# Design review: a minibinder against yeast Vps28

The target is vacuolar protein sorting-associated protein 28 (Vps28) from Saccharomyces cerevisiae. The starting design is a helical minibinder of 94 residues that lays its third and fourth helices against a largely helical face of the target. All structures here are computed, and each change in binding is a model's assessment of the interface, not a measurement.

Target sequence: HHHMFNAKYVAEATGNFITVMDALKLNYNAKDQLHPLLAELLISINRVTRDDFENRSKLIDWIVRINKLSIGDTLTETQIRELLFDLELAYKSFYALLD

Starting design: MSRSEIEEAERMLEEIERALEDSPRDAIRVIARRSEAPDNPLFKRYMRAMIRLVRAIRHSGHGDEEEARAILETFLRHIRRRIRLLREAEERQQ

The binder's Tyr46, Leu53, Ile71 and Phe75 cover a strip of the target formed by Ala7, Val10, Ala11, Thr14 and Ile18. Around this strip, the binder's Arg45, Arg77, Arg81 and Arg82 form salt bridges with the target's Glu88, Glu12, Glu40 and Asp22, respectively. Every substitution is made in the binder, and each trial is compared with the parent, meaning the best design so far.

## Trial 1: Arg52 to Gln and Ala56 to Lys

Both positions lie in helix 3, where Arg52 rests against the target's Tyr95 and Ala56 makes no consistent contact. The double variant is a better predicted binder and becomes the parent.

Lys56 reaches the target's Leu98 and forms a salt bridge with Asp99, while Gln52 only grazes Tyr95. Elsewhere, the binder's Arg82 loses its salt bridge, and Leu85 and Leu86 lose packing contacts. The new charge pair is a plausible source of the gain, but neither substitution is tested alone.

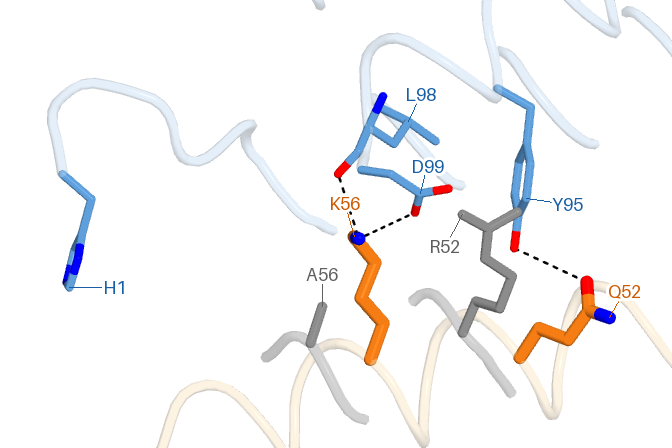
Arg52 to Gln and Ala56 to Lys near the target's Tyr95, Leu98 and Asp99, with old side chains in gray, new ones in orange and target residues in blue. These views use one predicted model apiece and draw its polar contacts as dashes; the text follows the consensus of the predictions, so the two can differ.

## Trial 2: Leu53 to Ile

Leu53, in helix 3, sits against the target's Val10 and Ala11. Predicted binding is weaker with isoleucine, so leucine stays.

Ile53 keeps Val10 but loses Ala11. Isoleucine branches closer to the backbone than leucine does, and that shape probably fits this patch less well despite being equally hydrophobic.

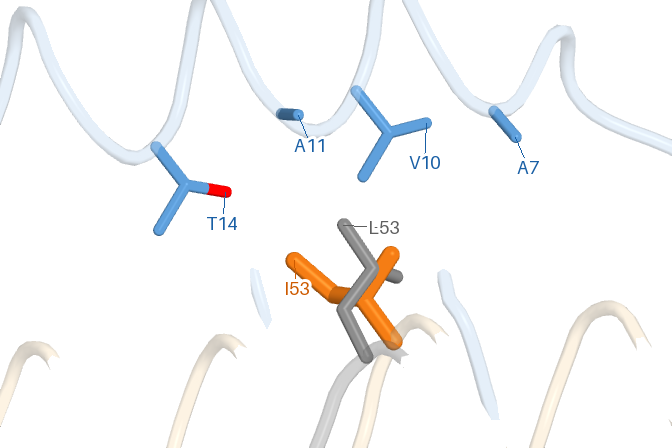
Leu53 to Ile, with the target's Ala7, Val10, Ala11 and Thr14.

## Trial 3: Ile71 to Tyr

Ile71, in helix 4, touches the target's Ala7. Computed binding goes down sharply, and the substitution is dropped.

The variant cannot be placed reliably on the target, so its contacts are unknown. A large aromatic ring may simply not fit where the helices approach over a small alanine.

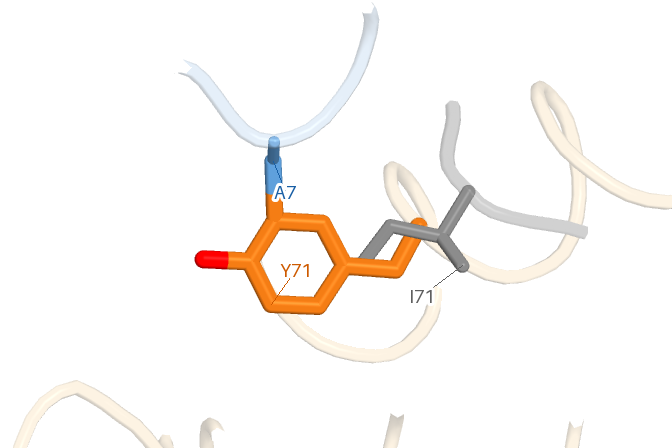
Ile71 to Tyr, with the target's Ala7.

## Trial 4: His78 to Lys

His78, in helix 4, lies against the target's Glu12, Gly15 and Asn16 and hydrogen-bonds to the backbone of Glu12. The result is a predicted gain, and Lys78 is carried forward.

Lysine still covers Glu12 and Gly15, and now forms a salt bridge with Glu12 and a hydrogen bond with Asn16. Histidine is mostly uncharged at neutral pH, so a full positive charge on a flexible chain likely suits this acidic spot better.

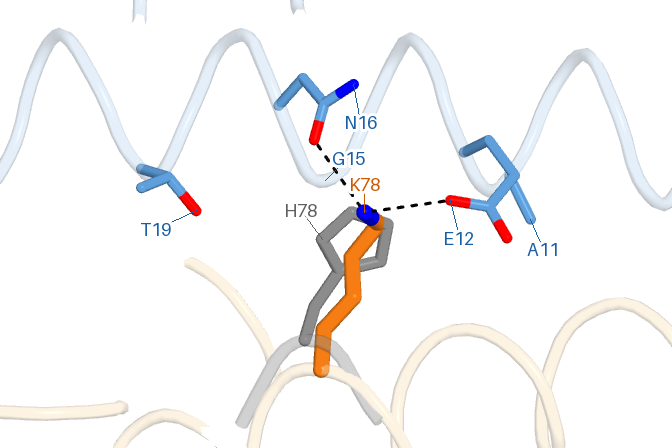
His78 to Lys, with the target's Glu12, Gly15 and Asn16 among the residues drawn.

## Trial 5: Lys78 to Thr

The same position changes again, starting from the lysine that links to the target's Glu12 and Asn16. The variant is a much poorer predicted binder, and lysine remains.

Thr78 touches only Gly15. Short and neutral, it makes neither the salt bridge nor the hydrogen bond, which supports the inference that this position needs reach and benefits from positive charge.

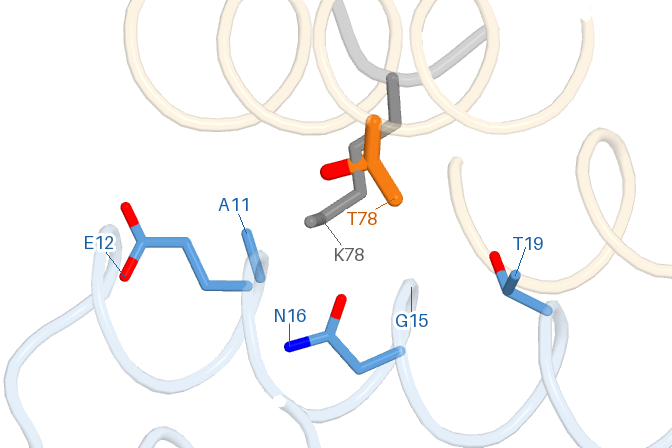
Lys78 to Thr, shown with the target's Glu12, Gly15, Asn16 and nearby residues.

## Trial 6: Ile57 to Phe

In the current parent, Ile57 of helix 3 has no persistent contact with the target. Computed binding goes up, and this variant becomes the parent.

Phe57 reaches the target's Phe5, Asn6, Ala7 and Val10, and the binder's Leu53 regains a contact with Ala11 that lapsed in trial 4. The larger ring appears to fill space that isoleucine leaves open at this end of the strip.

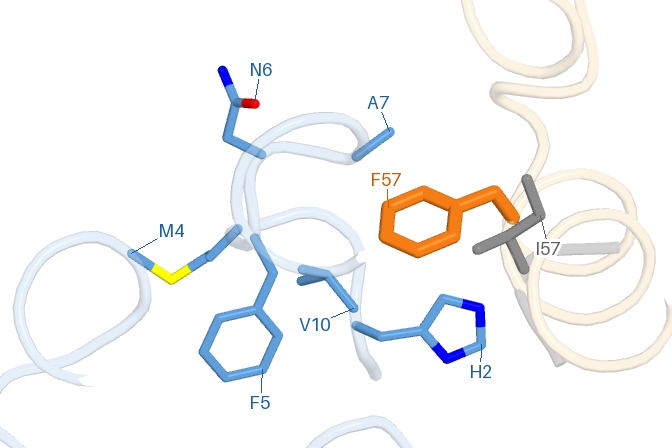
Ile57 to Phe beside the target's Phe5, Asn6, Ala7 and Val10.

## Trial 7: Met1 to Ser and Ile71 to Val

Met1, at the binder's N-terminus, has no regular partner on the target, while Ile71 now touches both Ala7 and Ala11. The pair brings a predicted loss, and neither is kept.

Ser1 also stays clear of the target, and Val71 retains both alanines, though the binder's Phe57 slips off Asn6. The smaller valine may fill its space less snugly, but the contacts say little and the substitutions are not separated.

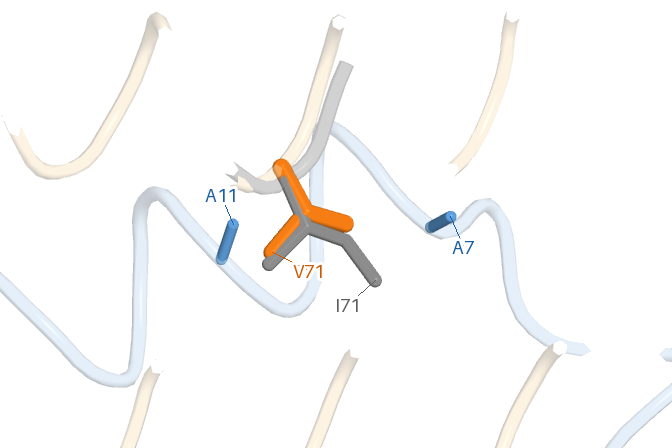
Ile71 to Val, with the target's Ala7 and Ala11.

## Trial 8: Ala49 to Met

Ala49, in helix 3, just brushes the target's Thr14, Ile18 and Tyr91. Predicted binding is far weaker with methionine, and the parent stands.

Met49 does make fuller contact with those residues. However, the binder's Arg45 loses its salt bridge to Glu88, Leu53 loses Thr14, and Phe57 loses Asn6. The long side chain probably acts as a wedge, gaining local contact at its neighbors' expense.

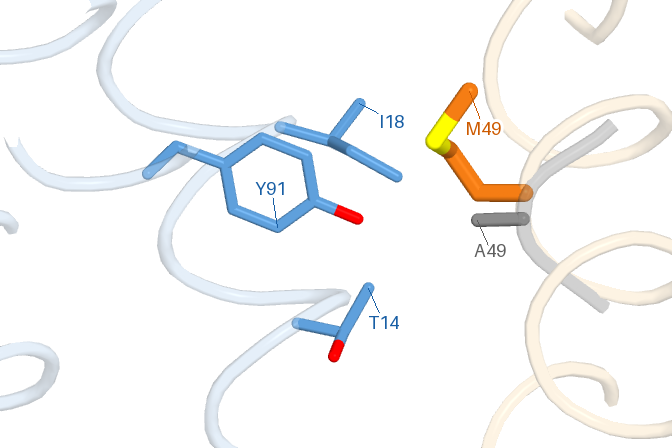
Ala49 to Met, facing the target's Thr14, Ile18 and Tyr91.

## Trial 9: Leu42 to Thr

Leu42 lies in the loop before helix 3 and makes only glancing contact with the target's Asp22. Computed binding is essentially unchanged, so leucine stays.

Thr42 is just as loosely associated with Asp22. In this parent, neither side chain seems to contribute much.

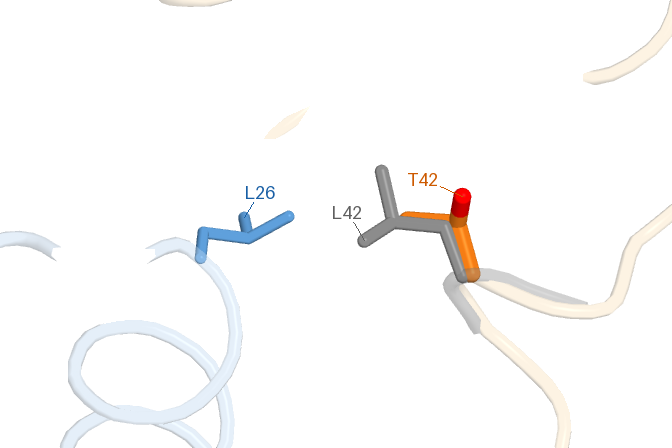
Leu42 to Thr, with the target's Leu26.

## Trial 10: Ser60 to Lys

Ser60, at the end of helix 3, touches the target's His2. There is no clear predicted gain or loss, and serine is retained.

Lys60 instead meets Asp99 and hydrogen-bonds to the backbone of the target's Leu98 and Asp99. Exposed hydrogen bonds compete with water, so this exchange of partners may bring little net benefit.

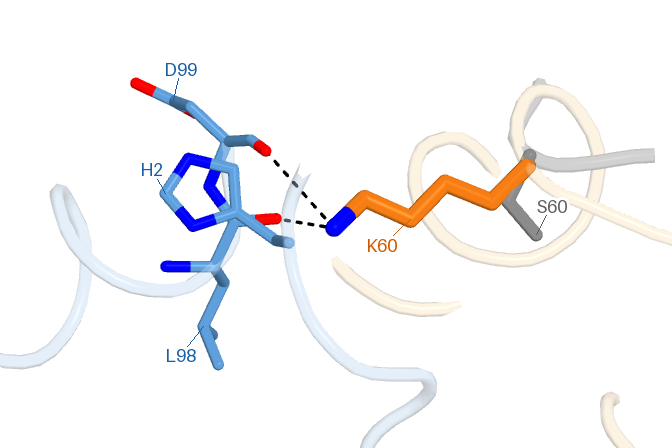
Ser60 to Lys, with the target's His2, Leu98 and Asp99.

## Trial 11: Ala49 to Val

Ala49 still has its light contact with the target's Thr14, Ile18 and Tyr91. With valine, predicted binding stays about level, and the parent is unchanged.

Val49 settles against Ile18 without the losses elsewhere seen with methionine. The site seems to tolerate a little more bulk without rewarding it.

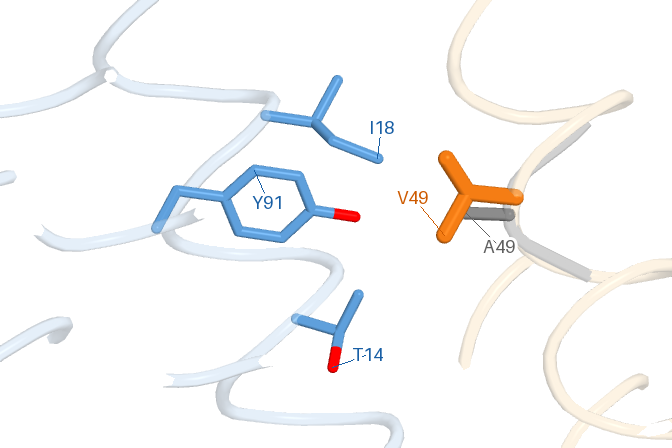
Ala49 to Val, facing the target's Thr14, Ile18 and Tyr91.

## Trial 12: Arg45 to Met and Leu53 to Met

In helix 3, Arg45 lies along the target's Ile18 and Met21 and pairs with Glu88, though it is also near the like-charged Lys25. Leu53 covers the target's Val10, Ala11 and Thr14. Together the substitutions cause a large predicted loss and are discarded.

Met45 keeps only Ile18. Met53 gives up Ala11 and extends to Tyr95 and Leu98, and the binder's Arg77 loses its salt bridge to Glu12. The lost charge pairs may outweigh any relief from repulsion by Lys25, but the effect cannot be assigned to either substitution.

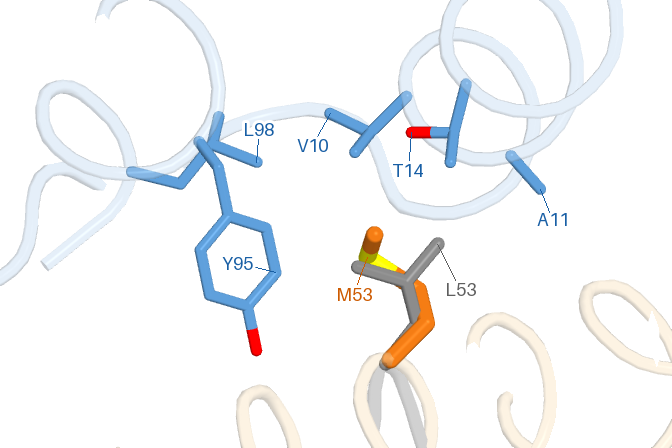
Leu53 to Met, with the target's Val10, Ala11, Thr14, Tyr95 and Leu98.

## Trial 13: Tyr46 to Leu and Thr74 to Val

Tyr46, in helix 3, touches the target's Ile18 and hydrogen-bonds to Thr19. Thr74, in helix 4, meets the target's Ala11 and Glu12. Predicted binding is stronger, and both substitutions pass into the new parent.

Leu46 keeps Ile18 without the hydrogen bond, and Val74 adds the target's Lys8 to threonine's contacts. The binder's Leu42 now reaches Leu26, and Arg82 rests against Asp22. Both substitutions remove a hydroxyl group, which may ease burial against nonpolar surface, though their separate contributions are unknown.

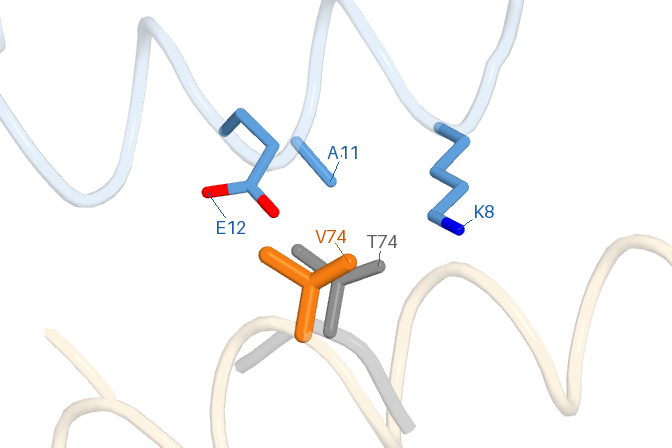
Thr74 to Val, with the target's Lys8, Ala11 and Glu12.

## Trial 14: Ala49 to Met and Leu53 to Ile

Ala49 skims the target's Thr14, Ile18 and Tyr91, while Leu53, one turn along, now contacts Val10, Ala11, Thr14 and Tyr95. The combination is a poorer predicted binder and is set aside.

Met49 engages the residues alanine skims, plus Tyr95. Ile53 keeps only Val10 and Thr14, and the binder's Phe75 loses Thr14. Each substitution lowered computed binding in an earlier parent, and crowding with a poorer fit could again be the reason.

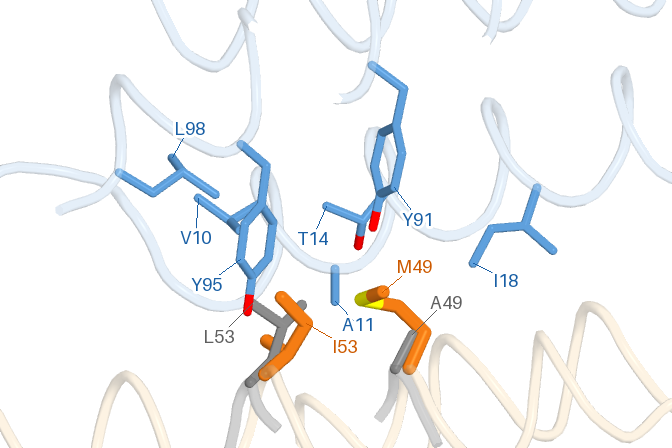
Ala49 to Met and Leu53 to Ile, with target residues including Val10, Thr14, Ile18, Tyr91 and Tyr95.

## Trial 15: Ala49 to Arg

Arginine replaces the alanine that sits lightly by the target's Thr14, Ile18 and Tyr91. Computed binding goes down, so alanine stays.

Arg49 contacts Ile18 and Tyr91 but finds no salt bridge. The binder's Arg45 loses Ile18 and Met21, and Leu53 loses Thr14. As with methionine, a long side chain here seems to displace its neighbors.

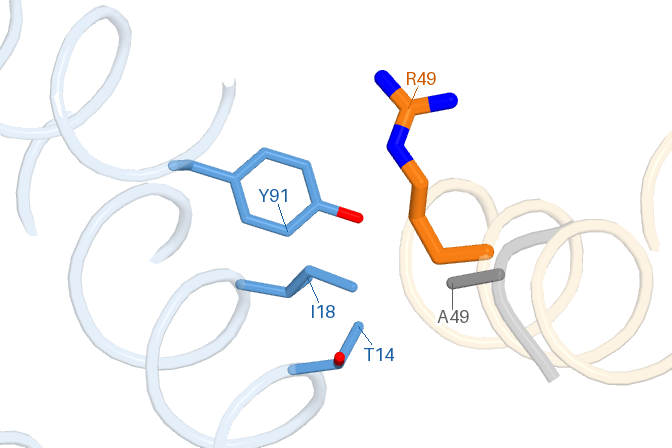
Ala49 to Arg, facing the target's Thr14, Ile18 and Tyr91.

## Trial 16: Leu42 to Thr

The substitution from trial 9 is made in the current parent, where Leu42 rests against the target's Leu26. This time it gives a predicted loss and is not kept.

Thr42 misses Leu26 and only grazes Asp22. The likely difference from trial 9 is that leucine now has a hydrophobic contact to lose, so the same substitution can have different effects in different parents.

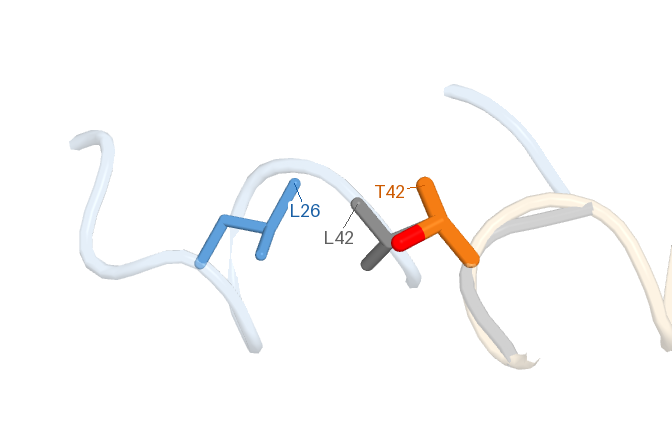
Leu42 to Thr, beside the target's Leu26.

## Trial 17: Leu42 to Thr and Ile71 to Val

Leu42 touches the target's Leu26, and Ile71 covers its Ala7 and Ala11. Predicted binding is weaker, and the parent is retained.

Thr42 again loses Leu26, while Val71 keeps both alanines. Since the threonine alone lowers computed binding, this result does not show whether valine adds a cost.

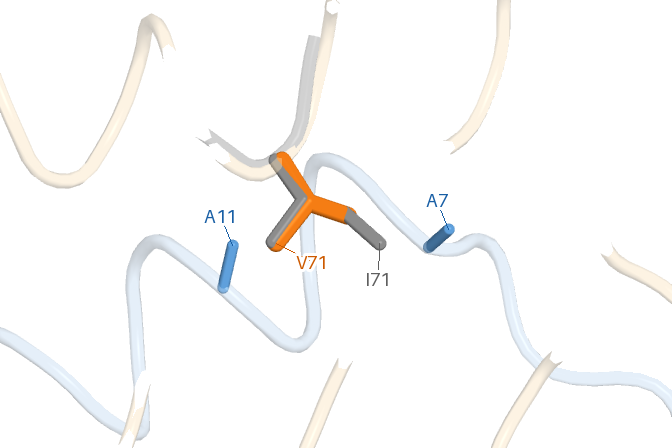
Ile71 to Val, beside the target's Ala7 and Ala11.

## The final design and what the target wants

The best design is the one from trial 13, a far better predicted binder than the starting design, with a confidently modelled interface. It carries Gln52, Lys56, Lys78, Phe57, Leu46 and Val74.

Final design: MSRSEIEEAERMLEEIERALEDSPRDAIRVIARRSEAPDNPLFKRLMRAMIQLVRKFRHSGHGDEEEARAILEVFLRKIRRRIRLLREAEERQQ

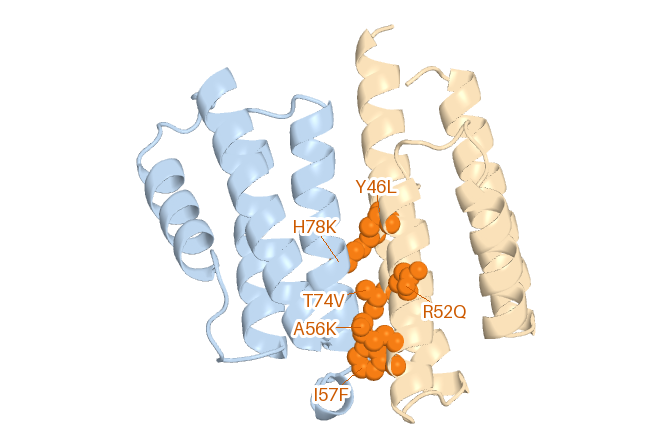
The final complex, with the target in pale blue, the binder in pale orange and side chains that differ from the start as orange spheres.

The predictions favor a closely fitted nonpolar surface over the target's strip from Ala7 to Ile18. On the binder, that means leucine at 53, a large aromatic side chain at 57, isoleucine at 71 and a small residue at 49, with the untested Phe75 alongside. Leu46 and Val74 are favored as a pair, and leucine at 42 is preferred once it can reach the target's Leu26.

Around the strip, the predictions favor long, positively charged side chains facing the target's acidic residues. The clearest case is the binder's Lys78, opposite Glu12 and Asn16. Lys56, gained together with Gln52, pairs with Asp99, and the binder's Arg45, Arg77, Arg81 and Arg82 hold salt bridges in the final model. Lysine at 60 brings no predicted benefit.

The predictions argue against long side chains at 49, tyrosine at 71, isoleucine at 53, a short neutral residue at 78, and methionines at 45 and 53 together. Added bulk appears to help where it fills open space, and to hurt where it disturbs contacts already in place.